# Side-chain chemistry at a minibinder interface with Winkia gamma-glutamylcyclotransferase

The site on Winkia gamma-glutamylcyclotransferase posed a problem of mixed chemistry. Tyrosines and leucines offered surface for packing, but lay among hydroxyl, amide and carboxylate groups that are costly to take out of water without a new partner. A 64-residue minibinder had to accommodate both. All structures and binding outcomes described here were computed, and none was backed by an affinity measurement.

Target sequence: METTYRPFFVYGTLRPGETNNEAILGSHVEETAPAILHGYRLLLTPSYPMAVPTKDQGSQILGEIIYVARENFESILEDMDELEGYWGEGSSENLYTRVIARPALANGPRAGKEVETYLYVATQNALEQNASYTCPSSTGDWTKREQDFSE

Starting binder sequence: NKNKKIKILLKIFLKMVENKKSKGEKKRILKIAEELLDRYRNKEIIPPHPVLSLIDKLIYEAKQ

Modelled complex:
Amino acid sequence: METTYRPFFVYGTLRPGETNNEAILGSHVEETAPAILHGYRLLLTPSYPMAVPTKDQGSQILGEIIYVARENFESILEDMDELEGYWGEGSSENLYTRVIARPALANGPRAGKEVETYLYVATQNALEQNASYTCPSSTGDWTKREQDFSE
Amino acid sequence: NKNKKIKILLKIFLKMVENKKSKGEKKRILKIAEELLDRYRNKEIIPPHPVLSLIDKLIYEAKQ
């Protein structure tokens, strides 16, 4: 598989202000841009979210596009794969798989422009095995997850 | 590595809980899993998502 440089769309523990942003991305972030990913829905576990494709194009996930320094890209990609539990296409141990997606910039003069990014999507096996304690996000925004767990 | 060791331990605990271990054993396992989750929330540890997934599952199953 080619390791073509692309930014990352992040929607959970890697978002700015979240624990893994500093730990994995650190000072290697060159730009962060708010973005919206259509055609996916956000599912919540108590500890992390899952992105899942859906045919409902009105369904969306809010997040950020993260541009990392090119000299650090290969190292960061390896760290991201390890964090997400991606071990290669077809691995039965994958929690997430890495795909290419086109989230749209959320604001600024380029609002609505699509950017080709890497995205980590939950595997079907992960969804099935975690179904009993997973709930849909009402907002598509991981930072507002507490309203979905307040019961 | 440390995350690999924690993952193995959590899988063992999950098997013990799934194999109908006593209520007392489940309670001890639940306490351990909840302490790990608290350490994550306090940023004392930073486990990868596969480890967090096992912690979440273990808490759920231990409460059944």

Initially, binder helix 2 and the following loop lay near target Thr19, Ala23, Ser47 and Leu83. Binder helix 3 ran from target Thr13 and Glu84, past Tyr48, to Tyr133. Each mutant was made from and compared with the working design, the best one up to that point. Mutations always refer to the binder.

## Helix 3 and the segments leading into it

P47V/S53T was predicted to improve binding greatly and became the working design. Val47 grazed target Leu83, where the loop proline had made no steady contact. Thr53 kept the serine's hydrogen bond to target Tyr48, but exchanged packing on that ring and a bond to Asn130 for packing on Gln129. Binder Tyr40 also gained a hydrogen bond and packing with target Asn20, although other contacts lapsed. Neither mutation could be credited alone.

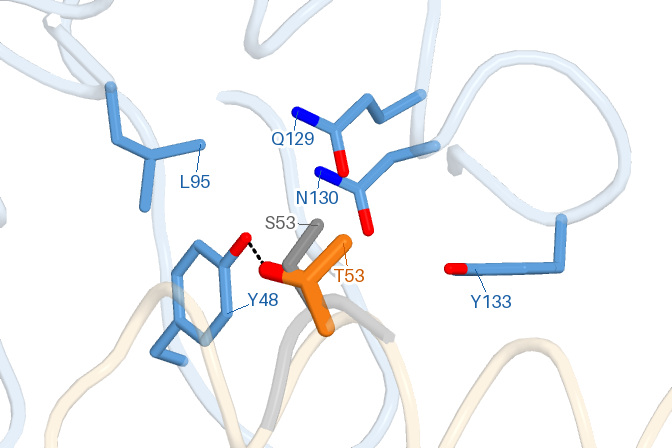
S53T with target Tyr48, Gln129 and Asn130, showing the old side chain in gray, the new in orange and target residues in blue. In every panel, a dashed line is a polar contact in that particular model; the text counts only contacts that most of the models share.

I46L/P50M gave a poorer predicted binder. In the loop, Ile46 had packed against target Ala23, whereas leucine only brushed Ala23 and Asn20. In helix 3, Met50 retained target Leu95 but lost the proline's contact with Gly85. Both mutations kept nonpolar character, so shape may have mattered more here.

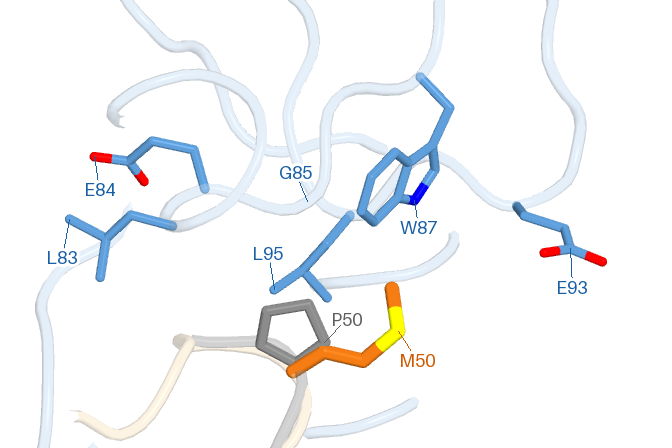
P50M with target Gly85 and Leu95.

L52V was predicted to be harmful. From helix 3, leucine had covered both target Ser47 and Tyr48, while the shorter valine reached only Tyr48. The lost reach, and perhaps valine's weaker preference for helices, offered a plausible explanation.

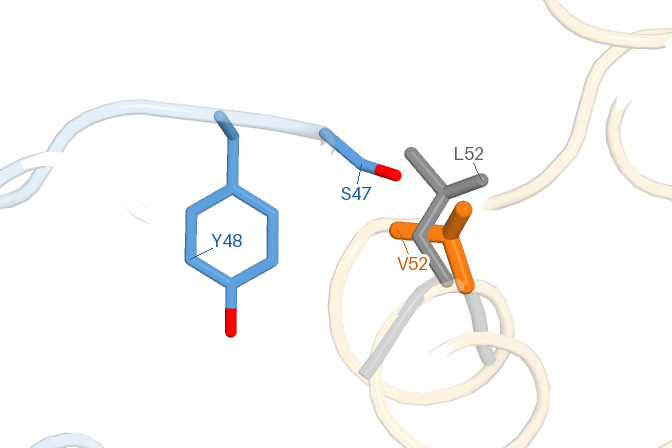
L52V with target Ser47 and Tyr48.

Y40L/K43R was much less likely to bind, by the model. Tyr40 in helix 2 had packed on target Thr19 and Asn20 and hydrogen-bonded to the latter; leucine, lacking both ring and hydroxyl, merely skimmed Thr19. In the loop, Arg43 traded the lysine's packing on Thr19 for a bond to the target Gly17 backbone. Together, these changes probably left the patch poorly covered.

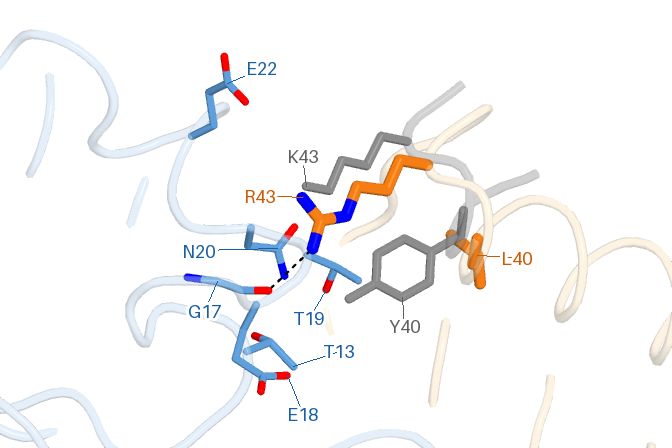
Y40L/K43R with target Gly17, Thr19 and Asn20.

P48T was predicted to be helpful and was carried forward. The loop proline had rested on target Leu83 alone, while threonine also reached Glu82. A small side chain bearing both a methyl and a hydroxyl may have suited this boundary between nonpolar and acidic surface.

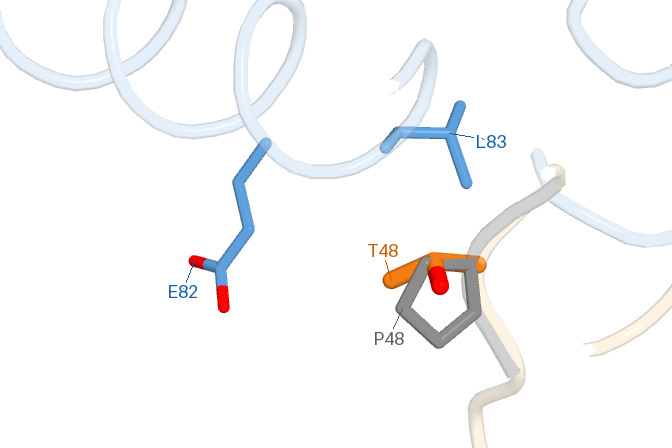
P48T with target Glu82 and Leu83.

## The start of helix 3 and the adjacent helix 2

H49V/P50N was predicted to impair binding. His49 had hydrogen-bonded to target Thr13 and Glu84. Valine could make neither bond, though it packed on target Tyr48, Glu84 and Tyr96 and preserved the backbone-to-backbone bond with Leu83. Asn50 kept target Leu95 but lost Gly85. Either the unpartnered polar groups or the missing proline could have been responsible.

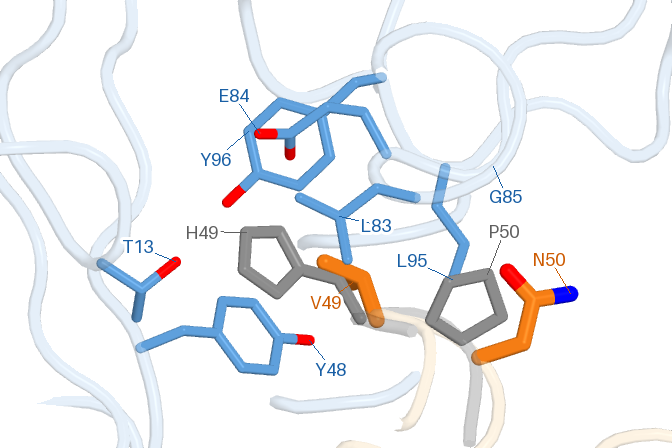
H49V/P50N with target Thr13, Glu84, Gly85 and Leu95.

H49Y left predicted binding about the same and was not retained. Tyrosine kept the hydrogen bond to target Thr13 and lost the one to Glu84, while extending its packing to Leu83, Glu84 and Tyr96. The wider contact apparently offset the lost bond.

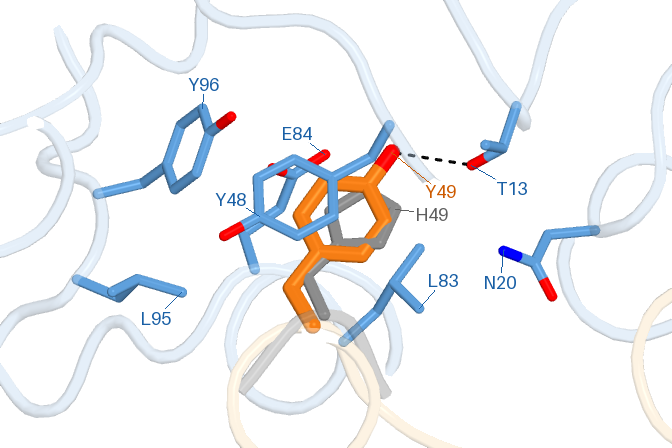
H49Y with target Thr13, Tyr48, Glu84 and Tyr96.

L37F/K43R was predicted to be harmless but offered no clear gain, so the working design stood. Phe37 in helix 2 packed on target Ser47, which leucine had only grazed. Arg43 again bonded to the target Gly17 backbone, this time while still covering Thr19. Its tolerance here suggested that Y40L had caused most of the earlier loss, though the backgrounds differed.

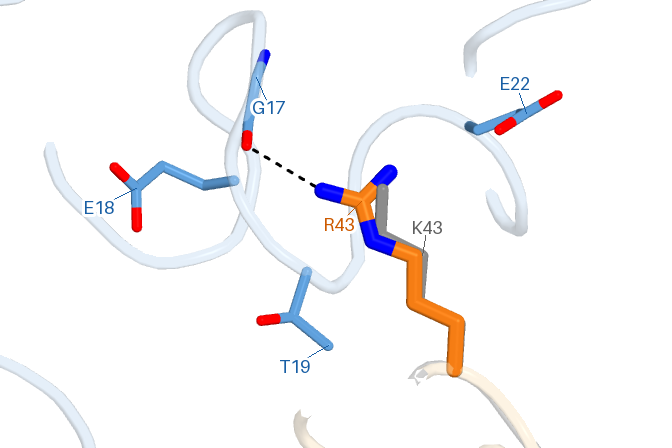
K43R with target Gly17 and Thr19.

## The middle and start of helix 3

T48D/D56E was a far poorer predicted binder. Asp48 kept target Leu83 but lost Glu82, plausibly through repulsion between carboxylates. Glu56 preserved the aspartate's hydrogen bonds to the side chain and backbone of target Ser47 and its packing on Pro46 and Tyr133, adding packing on Ser47. These modest contact changes did not explain the size of the loss.

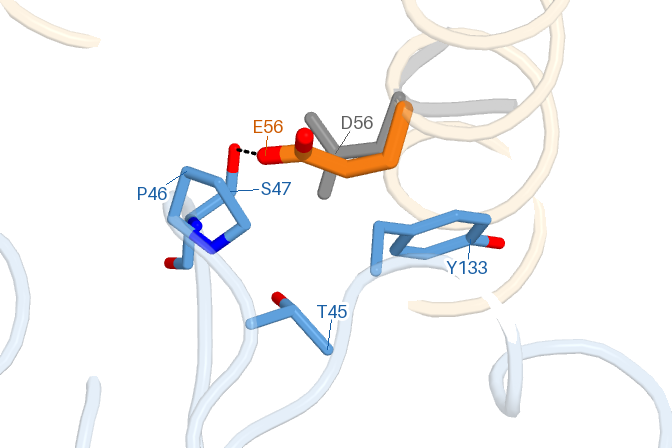
D56E with target Pro46, Ser47 and Tyr133.

D56P was predicted to be severely harmful. The mutant could not be placed reliably on the target, so its contacts were unknown. Proline cannot reproduce the aspartate's hydrogen bonds to target Ser47, and its lack of a backbone NH probably also disturbed helix 3.

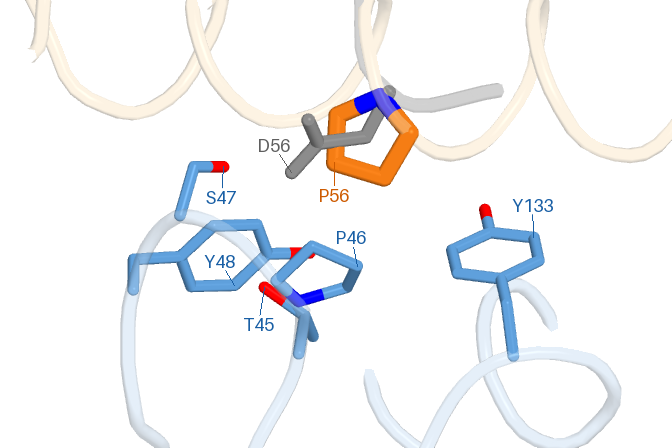
D56P with target Pro46, Ser47 and Tyr133.

By the model, L14E/H49K was about as likely to bind as the working design, which was kept. Position 14 in helix 1 made no steady target contact with either side chain. Lys49 gave up the histidine's hydrogen bonds but formed a salt bridge with target Glu84 and packed on Tyr48 and Tyr96. Binder Lys7 also paired with target Glu82. Charge pairing may have compensated for the loss of target Thr13.

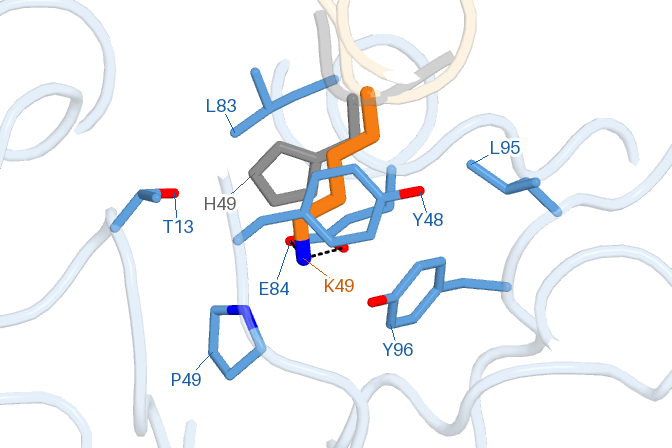
H49K with target Thr13, Tyr48, Glu84 and Tyr96.

H49W/P50I was predicted to impair binding severely. No dependable bound arrangement emerged to compare with the original contacts at target Thr13, Glu84, Gly85 and Leu95. Tryptophan may have exceeded the space that accepted tyrosine, or replacing proline may have altered the start of the helix; the pair did not distinguish these possibilities.

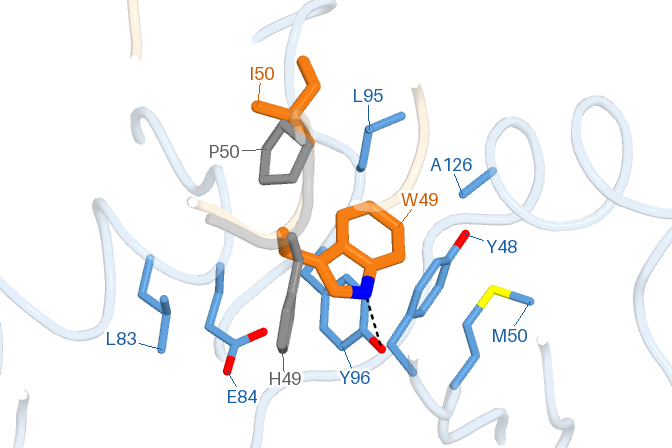
H49W/P50I with target Tyr48, Glu84 and Leu95.

## The body of helix 3 and the helix 2 flank

D56N/E61F was a better predicted binder and became the working design. Asn56 lost the bond to the target Ser47 backbone but hydrogen-bonded to Thr45, Ser47 and Asn130, still packing on Pro46 and Tyr133. An amide both donates and accepts hydrogen bonds and is cheaper to bury than a carboxylate, which may have suited this neutral, polar cluster. Phe61 grazed target Ser132, where glutamate had made no steady contact. Binder Lys57 gained a bond to target Gln129, while binder Thr48 lost target Glu82. The mutations' separate contributions remained unknown.

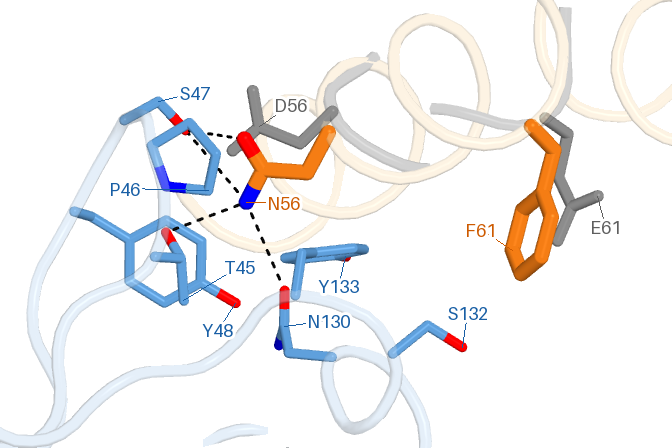
D56N/E61F with target Thr45, Ser47, Asn130 and Ser132.

Y40T/Y60F was less likely to bind, by the model. Phe60 packed on target Ser132 and Tyr133 as tyrosine had, whereas Thr40 lost target Asn20 and only brushed Thr19. The contacts therefore pointed to position 40, consistent with the mutant carrying Y40L.

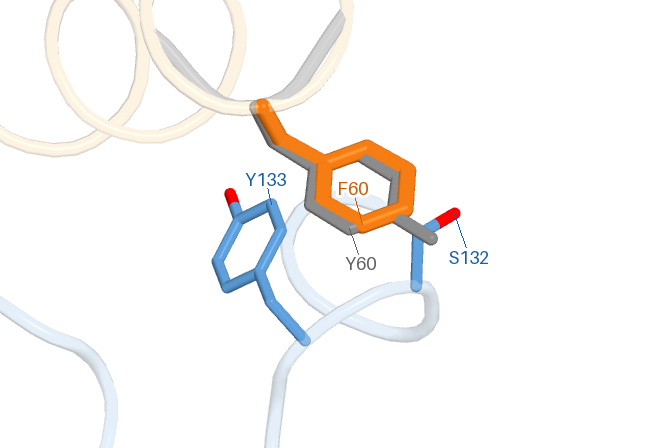
Y60F with target Ser132 and Tyr133.

L52R was predicted to be strongly harmful. Arginine still lay against target Tyr48 but replaced packing on Ser47 with a bond to its backbone. Binder Arg41 lost its bond to the target Pro46 backbone, and binder Lys43 left target Thr19, although binder Tyr40 gained a bond there. A long, charged side chain in place of leucine seemed to unsettle its neighbors.

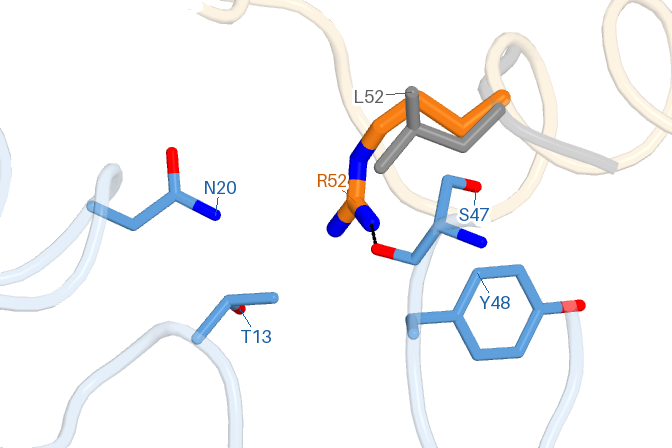
L52R with target Ser47 and Tyr48.

R41K/N56S was predicted to impair binding. Lys41 in helix 2 lost the arginine's bond to the target Pro46 backbone and made only glancing contact with Thr19. The shorter Ser56 retained target Ser47 and Tyr133 but lost Thr45, Pro46 and Asn130. Both mutations thinned the polar network, and either could have contributed.

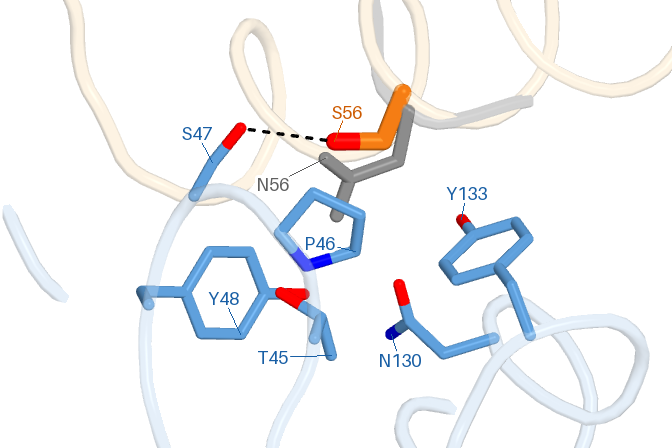
N56S with target Thr45, Pro46, Ser47, Asn130 and Tyr133.

T53D yielded a poorer predicted binder. Aspartate kept the hydrogen bond to target Tyr48, packed on that ring and added a bond to Tyr133. However, binder Asn56 lost target Asn130, and binder Lys57 switched its bond from target Gln129 to Tyr133. This rearrangement, or the cost of partly burying a charge, may have outweighed the new contacts.

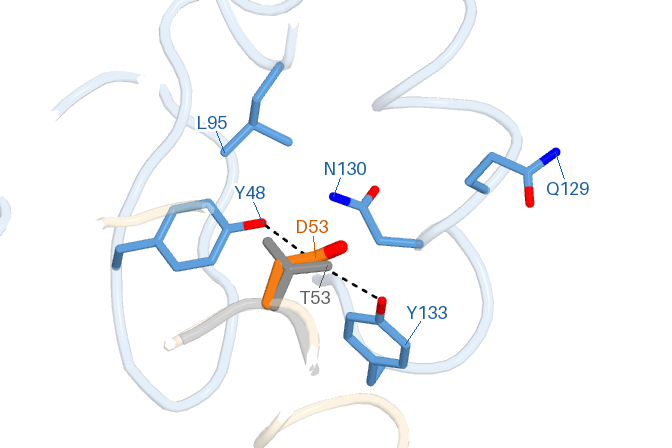
T53D with target Tyr48, Gln129, Asn130 and Tyr133.

## The interface as a whole

The best design carried P47V/P48T/S53T/D56N/E61F. It was a far better predicted binder than the starting sequence, and its interface was modelled with confidence.

Final binder sequence: NKNKKIKILLKIFLKMVENKKSKGEKKRILKIAEELLDRYRNKEIIVTHPVLTLINKLIYFAKQ

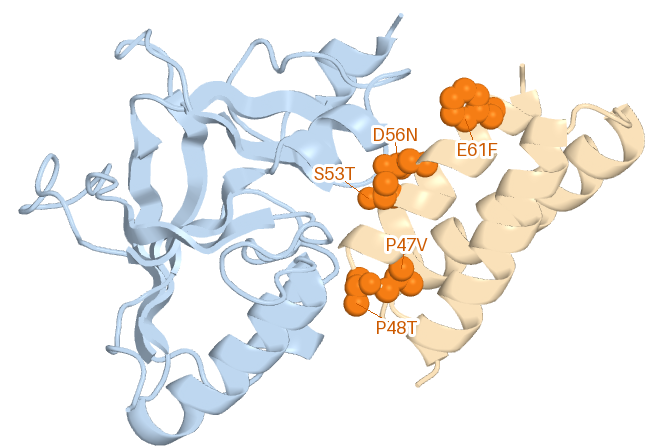
The final complex, with the target in pale blue, the binder in pale orange and side chains that differ from the start as orange spheres.

Along binder helix 3, the predictions favored nonpolar Leu52 over target Ser47 and Tyr48, and neutral hydrogen-bonding groups nearby: Thr53 at target Tyr48, and Asn56 among target Thr45, Ser47 and Asn130. Binder Lys57 and aromatic Tyr60 covered target Tyr133. Position 49 appeared to need a polar partner for target Thr13 or Glu84, with histidine, tyrosine and lysine all accommodated.

On the flank, the predictions favored binder Tyr40 against target Thr19 and Asn20, and small, neutral Thr48 beside target Leu83. They also supported keeping binder Arg41, Ile46 and Pro50, and including Val47 and Phe61, although these were changed only in pairs.

The clearest predicted liabilities were a shorter or charged residue at binder position 52, aspartate at 53 and proline at 56. Paired mutants also argued against losing the ring at 40, placing an acid at 48, using glutamate or serine at 56, and enlarging 49 and 50 together.